Biochemist: The target is a bacterial EthD domain-containing protein: MHSIVFIFKRHAELTLEEFYHHYEHVHGPIARQLPGLVEYRQHPVREAGSGDGDYADKLQGYDAISTYTFESAEAAAVAWTSETGKILDDDTLRMLDVSTMITMPVTIRTVFTQS

The starting design is a 68-residue minibinder: NESSEETKEKVKEKIVKRLMRLFKRVIEAFKKASSDGGDDDDDKELAQAIALFLKNFQIFLSIYEELN

The predicted pose of the binder on its target:
Amino acid sequence: MHSIVFIFKRHAELTLEEFYHHYEHVHGPIARQLPGLVEYRQHPVREAGSGDGDYADKLQGYDAISTYTFESAEAAAVAWTSETGKILDDDTLRMLDVSTMITMPVTIRTVFTQS
Amino acid sequence: NESSEETKEKVKEKIVKRLMRLFKRVIEAFKKASSDGGDDDDDKELAQAIALFLKNFQIFLSIYEELN
């Protein structure tokens, strides 16, 4: 398995509402079509509510976390270079601030899931 | 085996193709930012294109070392 995490701020021209709509309804459907994708998760950062206490002070102006998982590094390379990958690159430039985006290779481990 | 070697070669070719595409976008954005009609939005577009290219170039270097 080959997993990558992207942590990003919305593009400066987008309001938060415009960003959430675009992320889910435009970017998501493009990303979902990447060949060889095993899993794709969106984690839009929400406003803190009652019960969020200490979590709220960790917001640093970042608006979302995306996680992509492929079977291998080779599968990921094929996906990023595909026609869908090209369209996704174009959409990325419209949706988020690439200069401050954080990119990390990760290992995903599900230690517990309530069924 | 030979199919594994062919797969690695195809991966290298695809990565190079994507890097060239991203670099071409940098060049086009630079031309816009350098034109008489260039503005602050053109400079931001250039910065975005450069950042995307550099992040992918770093990934390429990591994969290239692994494949060699």
């Amino acid at each position: 398995m080959h997993s990558i995490v992207f942590i990003f701020k919305r593009h400066a021209e987008l309001t938060l509402e415009e960003f959430y709509h675009h992320y889910e309804h435009v970017h998501g459907p493009i990303a979902r079509q990447l060949p060889g994708l095993v899993e794709y998760r969106q984690h839009p950062v929400r406003e803190a509510g009652s019960g969020d206490g200490d979590y709220a002070d960790k917001l640093q102006g970042y608006d979302a976390i995306s996680t992509y998982t492929f079977e291998s590094a080779e599968a990921a390379a094929v996906a990023w270079t595909s026609e869908t990958g090209k369209i996704l690159d174009d959409d990325t430039l419209r949706m988020l601030d690439v200069s401050t985006m954080i990119t990390m290779p990760v290992t995903i481990r599900t230690v517990f899931t309530q069924s | 085996n030979e199919s594994s070697e062919e797969t690695k070669e195809k991966v290298k070719e695809k990565i190079v193709k994507r890097l060239m595409r991203l670099f071409k976008r940098v060049i086009e954005a630079f031309k816009k930012a350098s034109s008489d009609g260039g503005d602050d939005d053109d400079d931001k577009e250039l910065a975005q294109a450069i950042a995307l290219f550099l992040k992918n170039f770093q990934i390429f270097l990591s994969i290239y070392e692994e494949l060699n």

Where do they meet?

Structural biologist: The binder's two helices lie against the target's helical stretch from Glu74 to Leu93 and the adjoining residues through Met101. All structures and binding effects here are computed, not measured, and may be mistaken. Each candidate is compared with the reference, the best design so far.

Biochemist: The first candidate has serine in place of binder Asn1, which has no steady contact, and lysine in place of Arg25, which salt-bridges target Asp90 and rests on Leu93. What happens?

Structural biologist: The modelled interface improves, making this the reference. Lys25 keeps both contacts, Ser1 stays free, and binder Leu22 now meets target Asp89. Neither mutation can be credited alone.

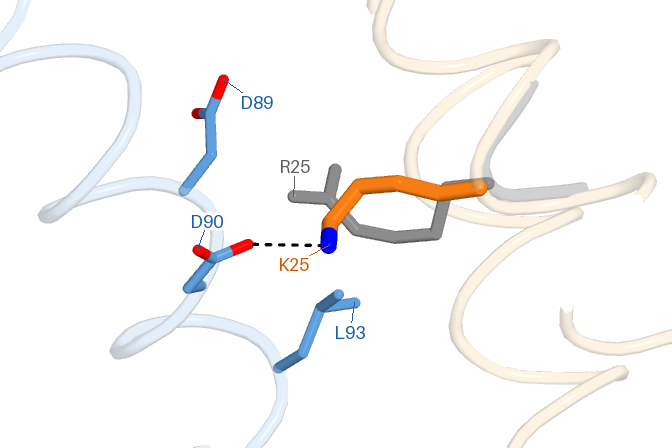
Lysine in place of Arg25 near target Asp89, Asp90 and Leu93, with the old side chain gray, the new orange and target residues blue. These views use one predicted model apiece and draw its polar contacts as dashes; the text counts only contacts that most of the models share.

Biochemist: What about lysine in place of Arg21, with glycine in place of Ala49? Arg21 engages target Asp89, Lys86 and the Trp80 backbone; Ala49 grazes Leu93.

Structural biologist: Predicted affinity is about the same, so the reference stays. Lys21 loses the arginine's bonds and sits near the like-charged target Lys86, while Gly49 has no steady contact. The pose shifts, and new packing by binder Ile15 and Arg18 may compensate.

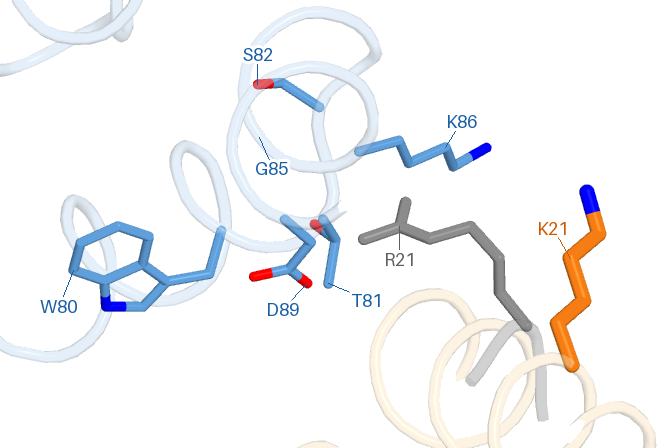
Lysine in place of Arg21 near target Trp80, Lys86 and Asp89.

Biochemist: Binder Asp41, on the second helix, lies near the similarly negative target Glu13. And with lysine in place of Asp41?

Structural biologist: The modelled interface is essentially unchanged, and the mutation is dropped. Lys41 only brushes Glu13, so this position is probably too peripheral for its charge to matter much.

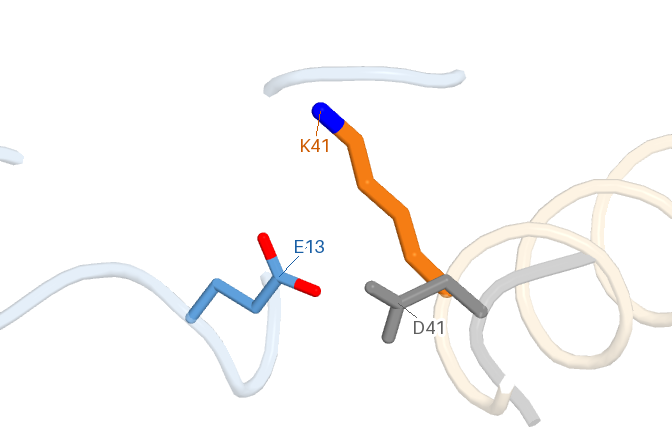
Lysine in place of Asp41 near target Glu13.

Biochemist: Binder Lys55 lies against target Val98 and Met101, hydrogen-bonding to the latter's backbone. How does histidine in place of Lys55 fare?

Structural biologist: Predicted affinity is lower, with no reliable pose. In this arrangement, the shorter histidine may not reach that backbone.

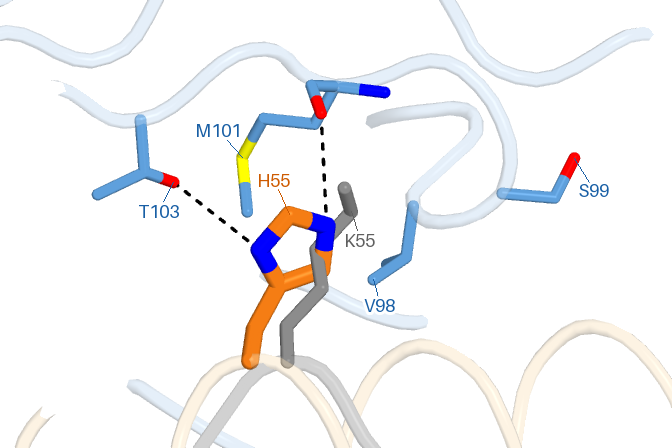
Histidine in place of Lys55 near target Val98 and Met101.

Biochemist: Consider serine in place of Gln48 and glutamate in place of Ala49. Gln48 hydrogen-bonds to the target backbone at Leu93, Leu96 and Val98; Ala49 skims Leu93.

Structural biologist: Predicted affinity hardly moves, and neither is kept. Both new residues merely graze Leu93. The pose shifts, bringing binder Ile15 onto target Ala77 and Arg18 onto Thr81 and Lys86, perhaps offsetting the lost bonds.

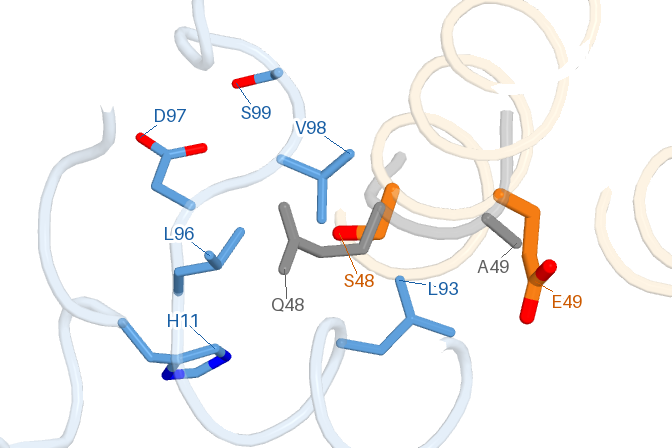
Serine in place of Gln48 and glutamate in place of Ala49 near target Leu93, Leu96 and Val98.

Biochemist: And valine in place of Gln48 with tyrosine in place of Lys55, changing both of those backbone-bonding residues?

Structural biologist: The modelled interface deteriorates sharply, leaving no trustworthy pose. Valine's side chain cannot hydrogen-bond and tyrosine is bulky, but either mutation could be responsible.

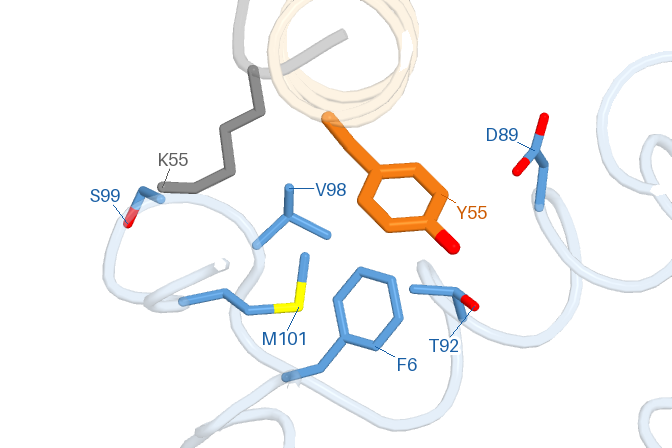
Tyrosine in place of Lys55 near target Phe6, Val98 and Met101.

Biochemist: Binder Leu22 contacts target Asp89, and Leu52 nestles against Leu93 and Val98. What of glutamine in place of Leu22 and proline in place of Leu52?

Structural biologist: Predicted affinity is far lower, and the binder cannot be placed confidently. Proline probably disrupts the second helix and its hydrophobic packing, though glutamine may contribute.

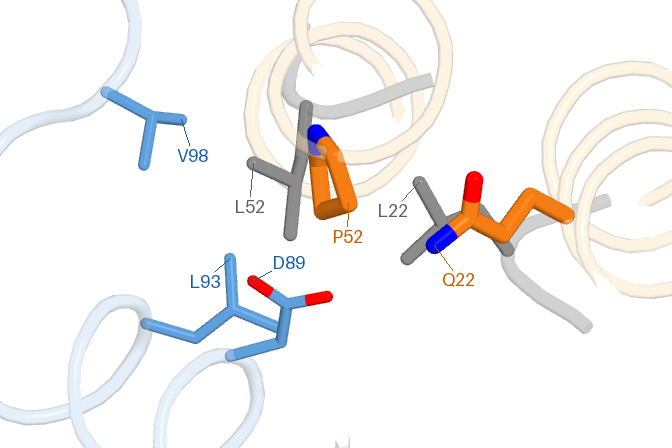
Glutamine in place of Leu22 and proline in place of Leu52 near target Asp89, Leu93 and Val98.

Biochemist: Next comes arginine in place of Lys25, the partner of target Asp90, plus glycine in place of Ala49, beside Leu93.

Structural biologist: The modelled interface deteriorates and the pose becomes uncertain. Arginine made that salt bridge originally, so charge is no explanation. Glycine can loosen a helix, although an earlier candidate tolerated it.

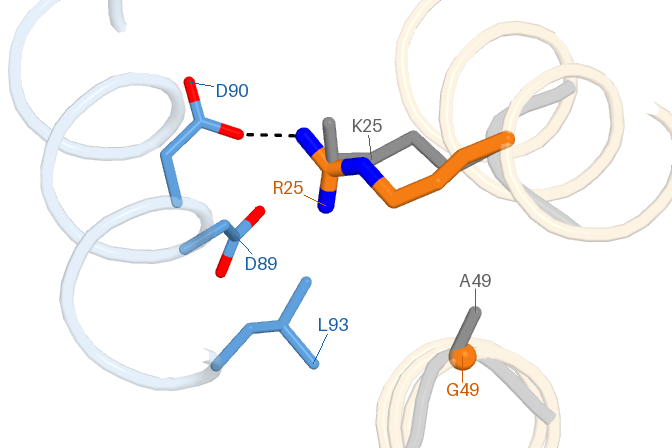
Arginine in place of Lys25 and glycine in place of Ala49 near target Asp90 and Leu93.

Biochemist: Suppose we have histidine in place of Lys25, by target Asp90, and tyrosine in place of Asp41, by Glu13?

Structural biologist: That gives lower predicted affinity and no dependable pose. Histidine, mostly uncharged, probably cannot sustain the salt bridge, but tyrosine's part is unknown.

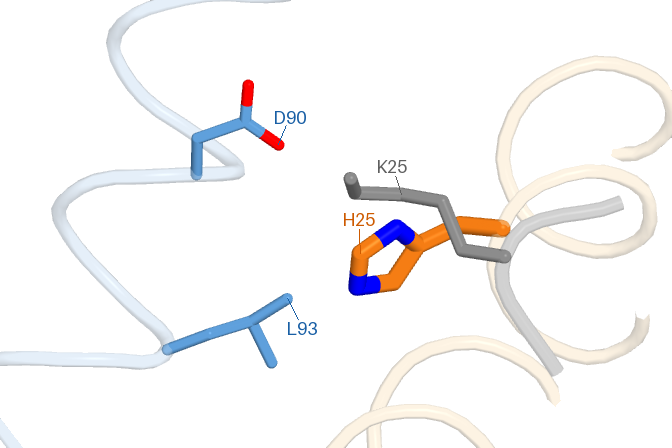
Histidine in place of Lys25 near target Asp90 and Leu93.

Biochemist: Binder Val11, on the first helix, rests on target Glu74, while Ala49 hardly reaches Leu93. How about isoleucine in place of Val11 and lysine in place of Ala49?

Structural biologist: Predicted affinity is higher, and this becomes the reference. Ile11 reaches target Val78 as well as Glu74, and Lys49 lies against Leu93. The pose shifts, with binder Gln48 now hydrogen-bonding to target Asp97 and Ser99. Longer side chains plausibly fill the interface better, though their shares are unresolved.

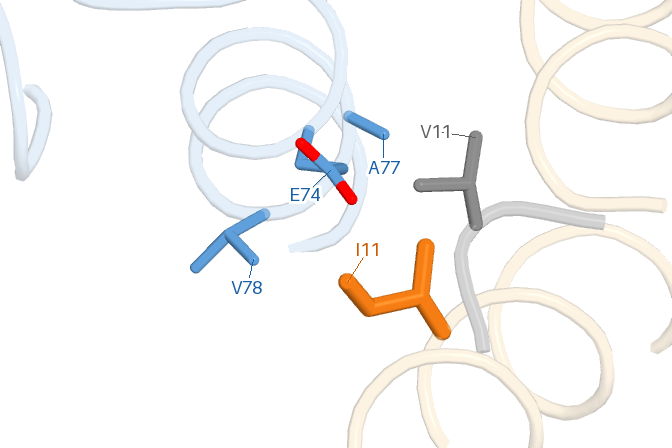
Isoleucine in place of Val11 near target Glu74, Ala77 and Val78.

Biochemist: With those contacts established, what do lysine in place of Ile11 and serine in place of Gln48 do?

Structural biologist: The modelled interface deteriorates severely, and no convincing pose remains. Serine was tolerated in the earlier pose, so either a charge beside target Val78 is costly or binder Gln48 now matters more.

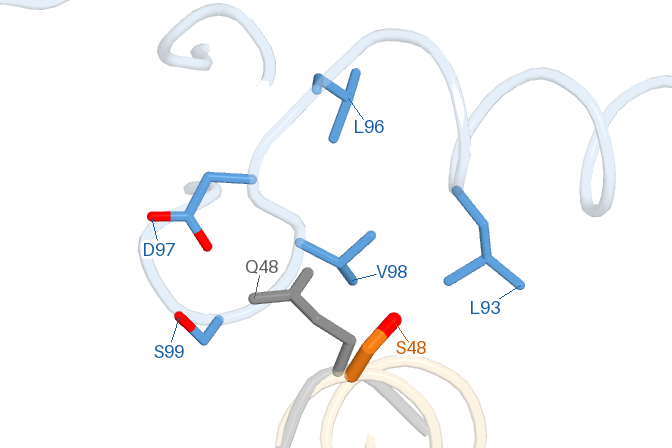
Serine in place of Gln48, overlaid on the reference pose near target Asp97, Val98 and Ser99.

Biochemist: At the same positions, what about glutamate in place of Ile11 and leucine in place of Gln48?

Structural biologist: Predicted affinity is much lower, again without a credible pose. Glutamate could repel target Glu74, and leucine cannot supply glutamine's hydrogen bonds; the effects cannot be separated.

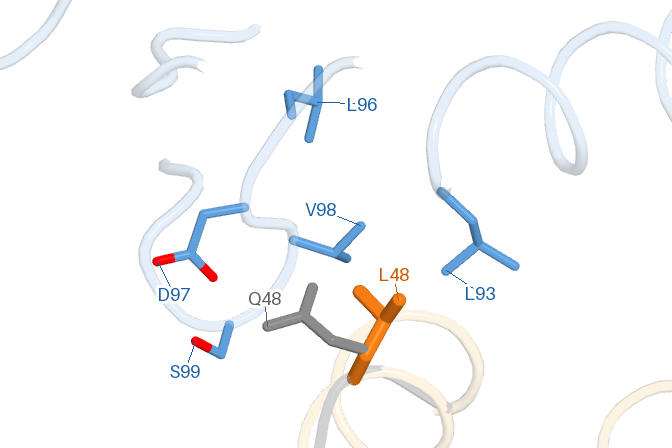
Leucine in place of Gln48, overlaid on the reference pose near target Asp97, Val98 and Ser99.

Biochemist: In this reference, binder Lys25 only just touches target Asp90. And leucine in place of Lys25?

Structural biologist: The modelled interface deteriorates. Leu25 finds no lasting contact, suggesting that even a loosely placed positive charge near Asp90 helps.

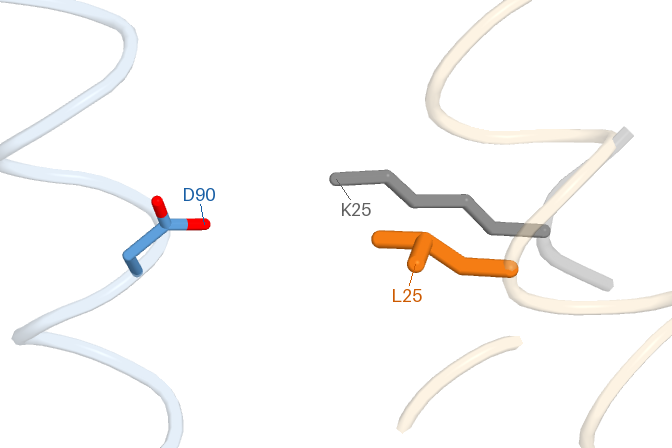
Leucine in place of Lys25 near target Asp90.

Biochemist: Binder Lys55 now salt-bridges target Asp89 and lies against Phe6 and Met101. What does histidine in place of Lys55 do here?

Structural biologist: Predicted affinity is roughly level, so lysine stays. His55 loses the salt bridge but keeps the packing and adds a hydrogen bond to target Thr103. The shifted pose may offer compensation that was unavailable before.

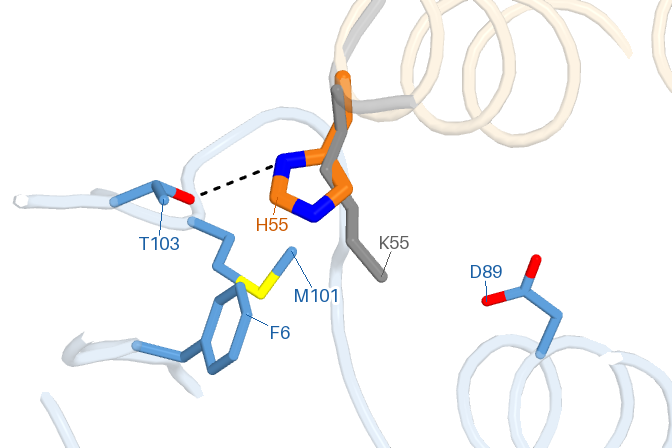
Histidine in place of Lys55 near target Phe6, Asp89, Met101 and Thr103.

Biochemist: Binder Arg18 salt-bridges target Asp89, hydrogen-bonds to the Gly85 backbone and leans on Thr81 and Lys86. What about threonine in place of Arg18?

Structural biologist: The modelled interface improves, giving a new reference. Thr18 scarcely touches Thr81, binder Asn56 loses its hydrogen bond to Asp89, and binder Arg21 settles against Lys86. These contacts do not readily explain the gain.

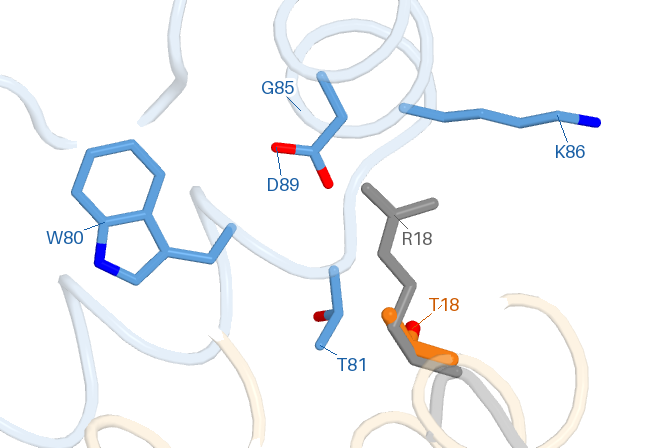
Threonine in place of Arg18 near target Thr81, Gly85, Lys86 and Asp89.

Biochemist: Binder Leu67, near the second helix's end, sits on target Glu74. And isoleucine in place of Leu67?

Structural biologist: Predicted affinity is higher, and the mutation is kept. Ile67 still contacts Glu74, binder Glu66 gains target Ala73, and Lys55 regains its bond to the Met101 backbone. The different branching may seat the helix better.

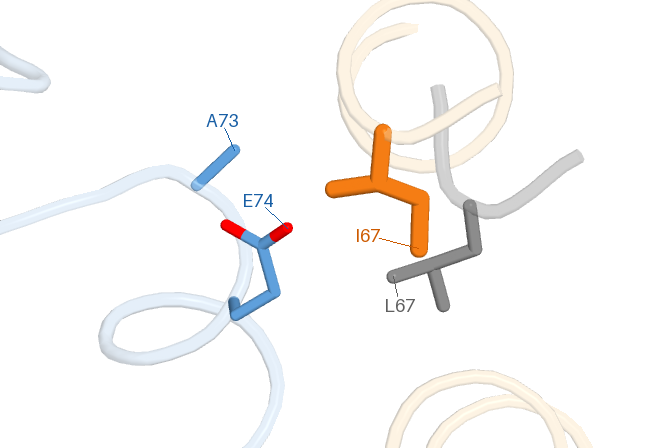
Isoleucine in place of Leu67 near target Ala73 and Glu74.

Biochemist: Which design is best overall?

Structural biologist: That candidate, carrying Ser1, Ile11, Thr18, Lys25, Lys49 and Ile67. Its predicted affinity is far higher than the starting design's, and its pose is confidently modelled: SESSEETKEKIKEKIVKTLMRLFKKVIEAFKKASSDGGDDDDDKELAQKIALFLKNFQIFLSIYEEIN

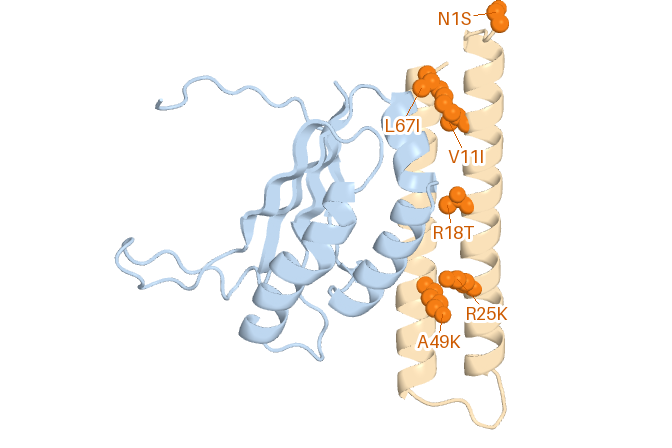
The final complex, with the target pale blue, the binder pale orange and side chains differing from the start as orange spheres.

Biochemist: So what does this target want from a binder?

Structural biologist: The predictions favor hydrophobic packing along the second helix: Ala51 and Leu52 around target Val98, Ile59 on Phe6 and Thr103, Phe60 on Trp80 and Thr81, Ile63 on Ala73 and Ala77, and Ile67 on Glu74. Of these, only position 67 was varied alone. On the first helix, they favor isoleucine at 11 against target Val78, lysine at 25 facing Asp90, and threonine over arginine at 18. Binder Gln48 supplies hydrogen bonds to target Asp97, Val98 and Ser99, and Lys55 to the Met101 backbone.

They disfavor leucine at 25 and, depending on the pose, histidine at 55. Judging only from paired mutations, they also warn against charge at 11, hydrophobic residues at 48 and proline within the second helix.